Mutations in a nanobody modelled against a Streptomyces RidA family protein

Target, a RidA family protein from an unclassified Streptomyces: MSGGPVFTSGQGPLDPATNEMPADFAAQATRVLSNLVAVFEAAGSSKDRIVKCTCYLSDRKNFPEFNRVYREFFADCSPLPARTTVVAQLVREGVLVEIDAVAEV

Starting nanobody (VHH): QVQLQESGGGLVQAGGSLRLSCKASGIIVSRDIMTWYRQAPGKERELVALILGRSFTHTVDSVKGRFTISRDNVQNTVYLEMNNLKPEDTAVYYCNAGGVGSPKQYWGQGTQVTVSS

Backbone model:
């Protein structure tokens, strides 16, 4: 029997190899989601095993585009992860989106 | 192993068009985030366009309306159609794959685009 669920810290839009981030919201959102999957894969999980995402946006105006990116990213998953999305002032300058998540192993 | 091979670059007059191709092996382009970057001499590499999922595409403001990213899932190839080219578009263009199912980013060797005035 494997261990229990895996929890991530908040994942930002930084490229882990270069510590750079894109300026555009859609590019940041896709990077955050890919960073989440990379963390879970390193822990022995996968995208289709993610069960919950908590999403933090810096500006509510980005919510419609975030919905499009999120839905497309998880389009091959059934069910989609449960999601809570809120607007928050994020700690690092330039960050427009941050996500933490929980996955089964 | 993952390989990305760009082609389709060259010398073109301002106002002209080029279509870049990125043929992939070792990944499935429809299941990954595929991105075009470019790097002009003495400048940082910058994101140009990306494609993910069934239909989501994004292009940066500086090329919006002129560049279109697309892919052919049968040939496992991603394209960048570049129209109304300007001298400031001169750069090496790189194909990138990464972010789904792997923590690594994969890069092609690049293809040179030179736009003369």
């Amino acid at each position: 029997m494997s261990g229990g669920p895996v929890f991530t810290s908040g994942q930002g839009p930084l490229d882990p190899a270069t510590n750079e981030m894109p300026a555009d919201f859609a590019a940041q959102a896709t990077r955050v989601l890919s960073n989440l999957v990379a963390v879970f894969e390193a822990a022995g999980s996968s995208k289709d095993r993610i069960v919950k995402c908590t999403c933090y946006l810096s500006d509510r105006k980005n919510f419609p585009e975030f919905n499009r990116v999120y839905r497309e990213f998880f389009a091959d998953c059934s069910p989609l992860p449960a999601r809570t999305t809120v607007v928050a002032q994020l700690v690092r300058e330039g960050v427009l989106v941050e996500i933490d998540a929980v996955a089964e192993v | 192993q993952v390989q990305l091979q760009e082609s389709g670059g060259g010398l073109v007059q301002a106002g002209g068009s080029l279509r870049l191709s990125c043929k992939a092996s070792g990944i499935i382009v429809s299941r990954d985030i595929m991105t075009w970057y470019r790097q002009a001499p003495g400048k940082e590499r910058e994101l140009v366009a990306l494609i993910l999922g069934r239909s989501f595409t994004h292009t940066v403001d500086s090329v919006k309306g002129r560049f279109t990213i697309s892919r052919d899932n049968v040939q496992n190839t991603v394209y960048l159609e570049m129209n109304n080219l300007k001298p400031e578009d001169t750069a090496v263009y790189y194909c990138n794959a990464g972010g789904v199912g792997s923590p690594k980013q994969y890069w092609g060797q690049g293809t040179q685009v030179t736009v003369s005035s």

The site was a largely helical surface of the target, with Ala26, Ala27 and Thr30 on one stretch, Arg68, Val69, Glu72 and Phe73 on another, and Asp24 and Ala75 in loops. The starting nanobody met it mainly through CDR2, helped by Ile33 of CDR1 and Val100 of CDR3. Residues are numbered sequentially along each chain, not by an antibody scheme.

All structures were predicted, and every effect came from comparing modelled interfaces rather than from measurement. Each variant was made from and compared with the reference, the best design up to that point.

The first variant combined R31K in CDR1 with L52F in CDR2. The binder's Arg31 had no steady target contact, while Leu52 lay against the target's Thr30, Glu72 and Phe73. Predicted binding was improved, and this variant became the reference. Lys31 also stayed clear of the target, and Phe52 kept the leucine's partners. Elsewhere, the binder's Leu47 and Val60 reached Ala27 and Asp24, respectively, and Ser55 lost a hydrogen bond to Glu72 while keeping its backbone one. An aromatic ring may fill the space beside Phe73 better, but the two mutations were not separated.

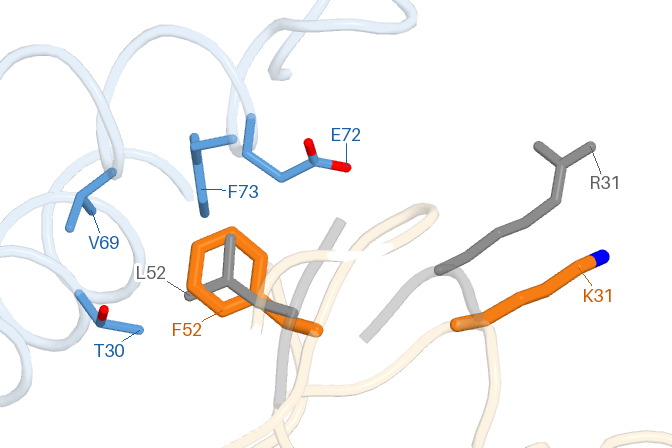
L52F and R31K with target Thr30, Val69, Glu72 and Phe73; in the close-ups, old side chains are gray, new ones orange and target residues blue. Each close-up shows one of several predicted models, with close polar atoms joined by dashes; the text counts only contacts that most of the models share.

L50V shortened a CDR2 side chain that rested on the target's Ala27. The result was a large predicted loss. No reliable binding position was found for the variant. Alanine offers only a methyl group to pack against, and valine may have been too short to reach it.

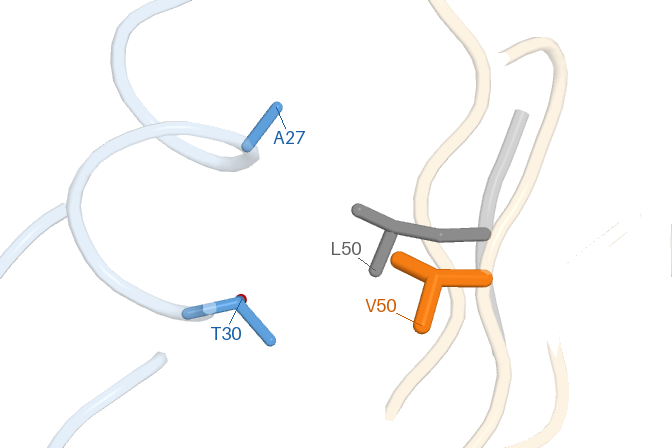
L50V with target Ala27 and Thr30.

I33V was paired with T57D. The binder's Ile33 packed against Thr30, and Thr57 in CDR2 made a backbone hydrogen bond to Arg68. Predicted binding was essentially unchanged, so the reference stood. Val33 still met Thr30, whereas Asp57 only grazed Arg68 despite its opposite charge. The binder's Phe52 added Val69, and Ser55 regained its lost hydrogen bond to Glu72. Both mutations may have been tolerated, or their effects may have cancelled.

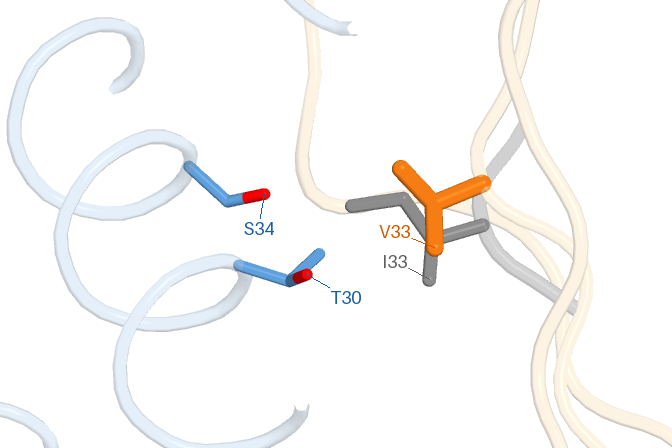
I33V with target Thr30 and Ser34.

F56H replaced the CDR2 ring that lay across the target's Arg68, Val69 and Glu72. This variant was a much poorer predicted binder, and the model could not place it with confidence. The smaller, more polar imidazole probably covered the valine and the aliphatic parts of the charged side chains less well.

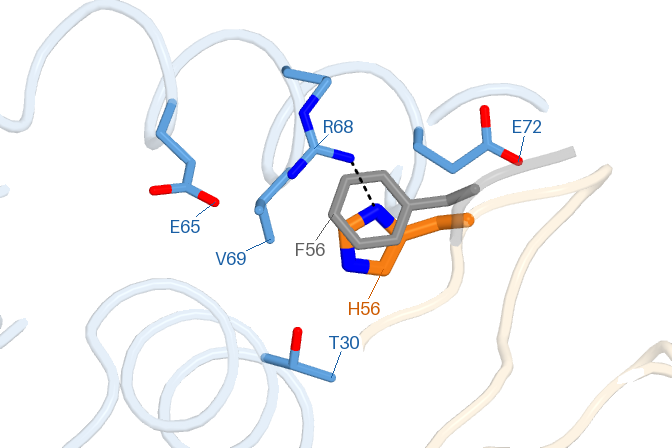
F56H with target Thr30, Glu65, Arg68, Val69 and Glu72.

H58F and G101I were introduced together. His58 in CDR2 hydrogen-bonded to the target's Asp24 and Glu65 and packed against Asp24 and Ala26; Gly101 in CDR3 just brushed Val37, Ala38 and Glu41. Predicted binding was sharply reduced. The arrangement of the complex became uncertain. Phenylalanine cannot supply the histidine's hydrogen bonds, which is a plausible cause, although Ile101 may have contributed.

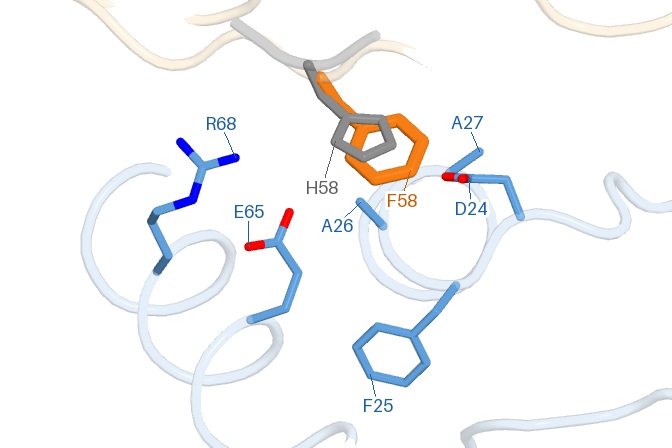
H58F with target Asp24, Ala26 and Glu65, the variant laid onto the earlier design's pose.

S55K altered a CDR2 residue held to the target's Glu72 by a backbone hydrogen bond. There was no appreciable predicted gain or loss, and the mutation was not kept. Lys55 made the same bond and formed no salt bridge with the glutamate. A main-chain contact would be expected to depend little on the side chain.

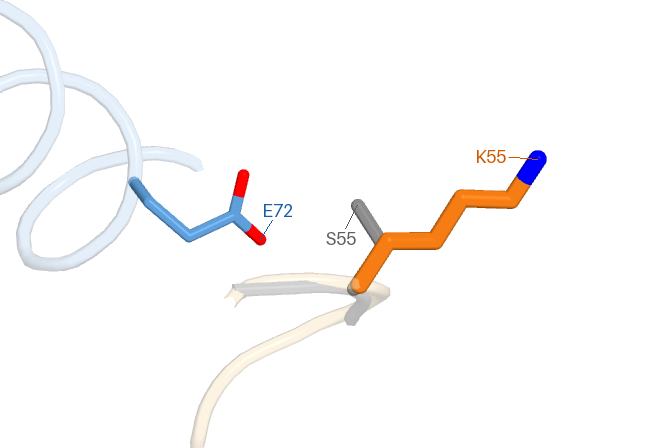
S55K with target Glu72.

I33L changed the branching of the side chain that met the target's Thr30. The variant was a poorer predicted binder. Leu33 still touched Thr30, and the binder's Gln105 gained a hydrogen bond to Asp15, so the contacts did not explain the loss. The β-branched shape shared by isoleucine and valine may fit better here.

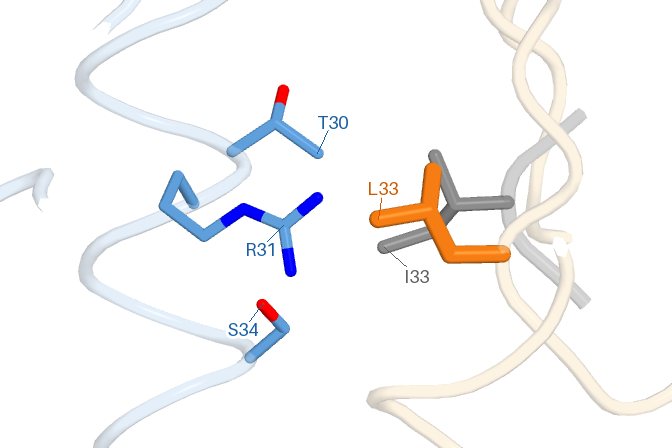
I33L with target Thr30, Arg31 and Ser34.

I33W put an indole in place of the same isoleucine beside Thr30. A large predicted loss followed, and no dependable complex emerged. Tryptophan was probably too bulky for a position so close to the target helix.

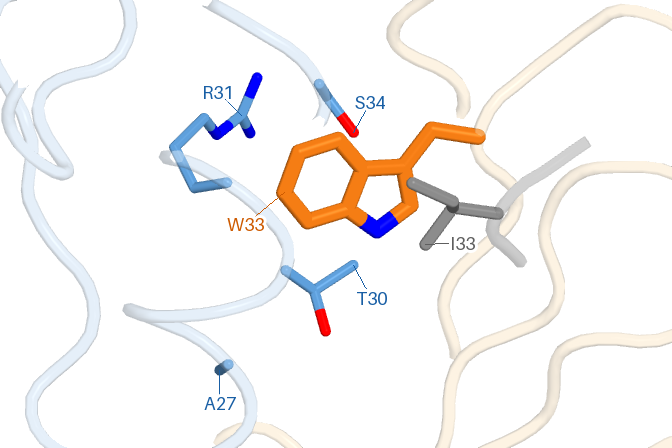
I33W with target Ala27, Thr30, Arg31 and Ser34.

H58Y, made alone, exchanged the histidine that bonded to the target's Asp24 and Glu65 for a larger polar ring. Predicted binding fell steeply, with no well-defined placement on the target. Tyrosine can donate a hydrogen bond, but its hydroxyl lies farther out than the imidazole nitrogens and probably could not stand in for them. This suggested that losing His58 could also have been enough to account for the H58F and G101I result.

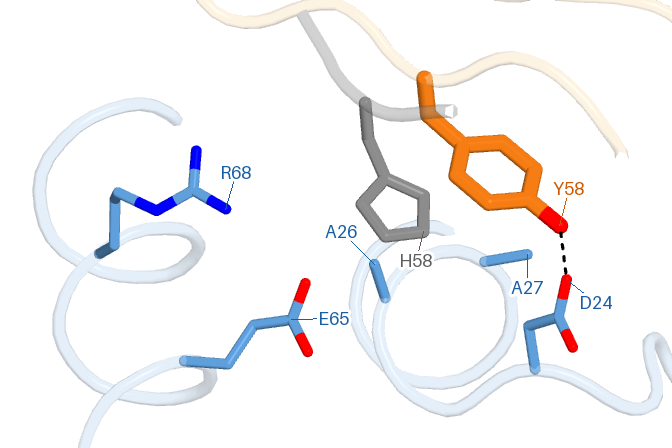
H58Y with target Asp24, Ala26, Glu65 and Arg68.

I33H brought a polar ring to the binder's contact with Thr30. It made a far poorer predicted binder, whose position on the target was unresolved. A flat imidazole presumably matched the threonine's surface less well than a compact aliphatic group, and its nitrogens may have lacked partners.

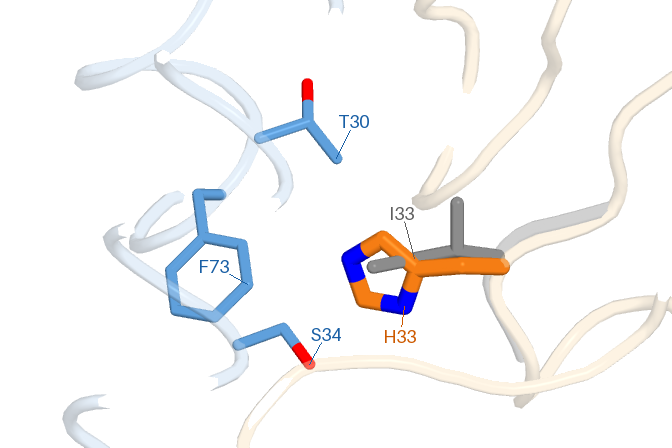
I33H with target Thr30, Ser34 and Phe73, the variant laid onto the earlier design's pose.

I33A cut the side chain facing the target's Thr30 back to a methyl group. Predicted binding was greatly reduced, and the model settled on no convincing complex. Alanine likely left a gap that isoleucine, or even valine, had filled.

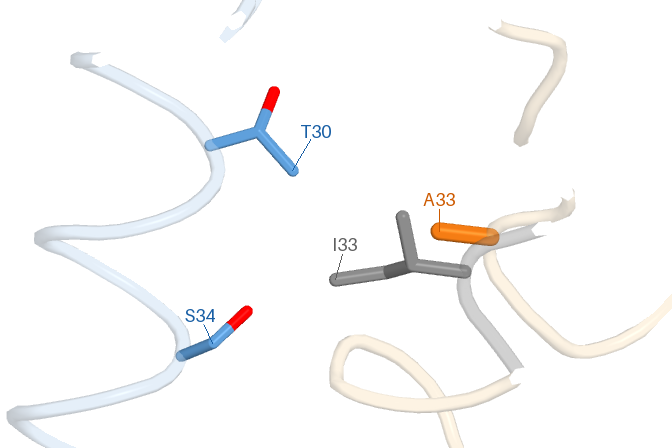
I33A with target Thr30 and Ser34.

F56W enlarged the binder's ring over Arg68, Val69 and Glu72. The outcome was a heavy predicted loss, without a trustworthy structure from which to read contacts. Taken with F56H, it suggested that this surface suits a single six-membered ring, and that the indole was too wide.

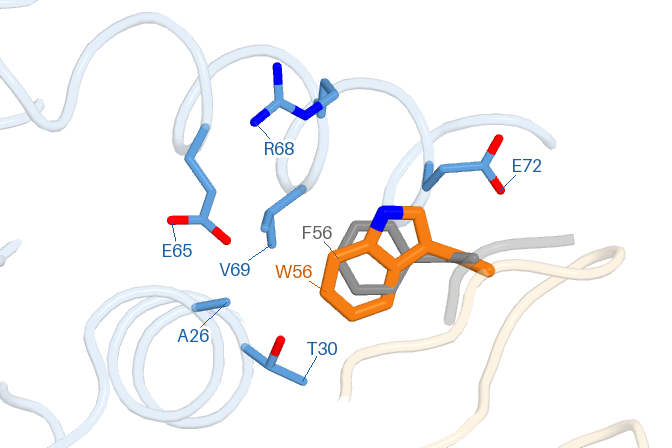
F56W with target Glu65, Arg68, Val69 and Glu72.

G101K added a long, charged side chain where the CDR3 glycine had skimmed the target's Val37, Ala38 and Glu41. This gave a predicted gain, and the variant became the reference. Lys101 itself had no steady target contact, but the binder's Val100 now packed against Lys47 and its Pro103 against Glu41. The benefit was probably indirect, with the loss of a flexible glycine shifting or steadying the loop.

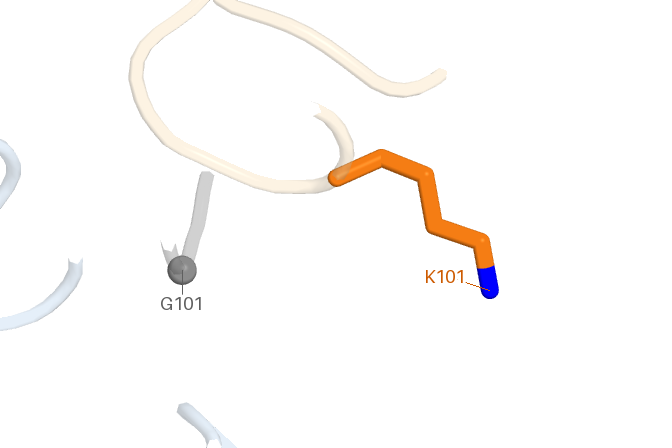
G101K, with the old binder laid onto the new pose and no target residue close enough to be drawn.

R54D and H58R were made together in CDR2. The binder's Arg54 had a backbone hydrogen bond to Glu72, and His58 hydrogen-bonded to Asp24 while packing against it and Ala26. The pair brought a large predicted loss, and the variant could not be positioned reliably. Arginine complements Asp24 in charge but may have been too long for the histidine's place, and Asp54 put a negative charge near the target's Glu72. Either mutation could have been responsible.

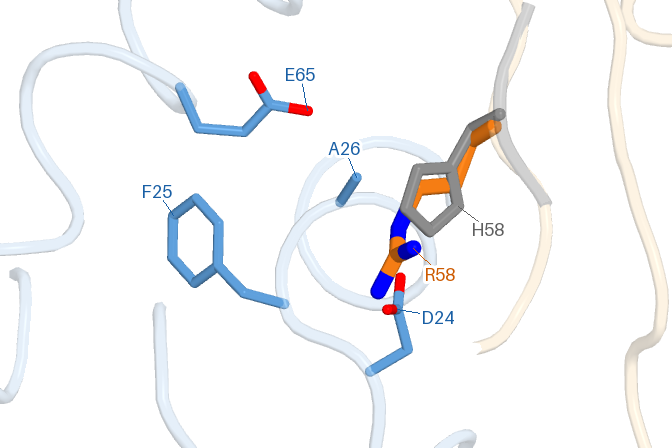
H58R with target Asp24, Phe25, Ala26 and Glu65, the variant laid onto the earlier design's pose.

F56Y added a hydroxyl to the ring lying on the target's Arg68, Val69 and Glu72. The variant was a better predicted binder and was carried forward as the reference. Tyr56 kept all of that packing, extended it to Glu65 and hydrogen-bonded to that glutamate, while the binder's Pro103 left Glu41. Unlike histidine or tryptophan, tyrosine preserves the shape of the phenyl ring, and it apparently placed a donor within reach of the carboxylate.

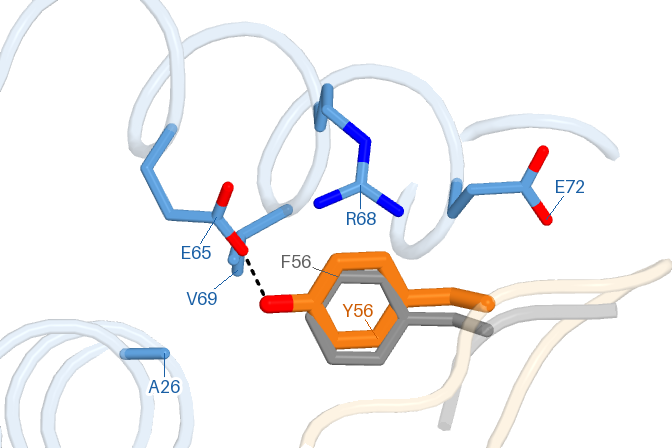
F56Y with target Glu65, Arg68, Val69 and Glu72.

I33F was combined with F52L, which restored the starting leucine. The binder's Ile33 touched Thr30, and Phe52 touched Thr30, Val69, Glu72 and Phe73. Predicted binding was much reduced. Phe33 reached the target's Leu33 and Phe73 as well as Thr30, but Leu52 kept only Glu72 and Phe73. The binder's Leu50 lost Ala27 and Ser55 lost its backbone bond to Glu72, although Pro103 regained Glu41 and Gln105 bonded to Ser34. A ring at position 33 may have pushed CDR2 away from the target, but the smaller residue at 52 could also have contributed.

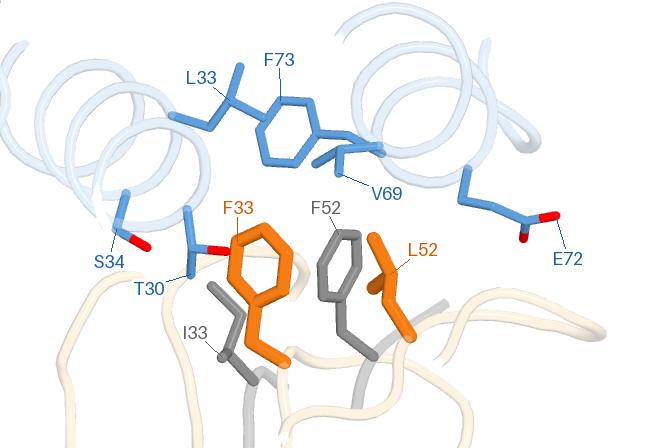
F52L and I33F with target Thr30, Leu33, Val69, Glu72 and Phe73.

The best design overall carried R31K, L52F, F56Y and G101K. It was a far better predicted binder than the starting nanobody, and its interface was modelled with confidence.

Final nanobody: QVQLQESGGGLVQAGGSLRLSCKASGIIVSKDIMTWYRQAPGKERELVALIFGRSYTHTVDSVKGRFTISRDNVQNTVYLEMNNLKPEDTAVYYCNAGGVKSPKQYWGQGTQVTVSS

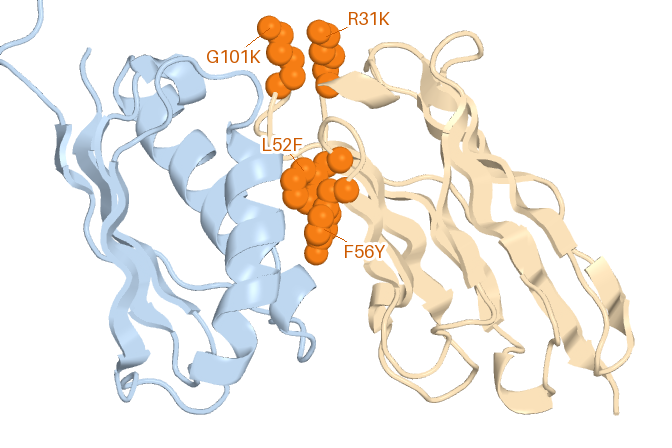
The whole final complex, with the target pale blue, the binder pale orange and the side chains that differ from the start shown as orange spheres.

Against this target, the predictions favored an interface carried by closely fitted CDR2 side chains. They preferred a single six-membered ring at binder position 56 over the target's Arg68, Val69 and Glu72, best of all tyrosine, which also bonded to Glu65. They favored histidine at 58 beside Asp24 and Ala26, leucine at 50 against Ala27, and a β-branched aliphatic residue at 33 against Thr30. Phenylalanine at 52 suited the patch around Phe73, although it was never tested alone. Positions 54 and 55 held Glu72 through backbone bonds, and 55 tolerated lysine. In CDR3, lysine was preferred to glycine at 101, next to the Val100 contact with Lys47 and Phe73. The framework also took part in the final model, with Tyr37 hydrogen-bonded to the target's Arg31 and Arg45 in a salt bridge with Glu20, but neither was varied. The predictions argued against shortening Leu50, replacing His58, placing histidine or tryptophan at 56, or using alanine, leucine or a ring at 33.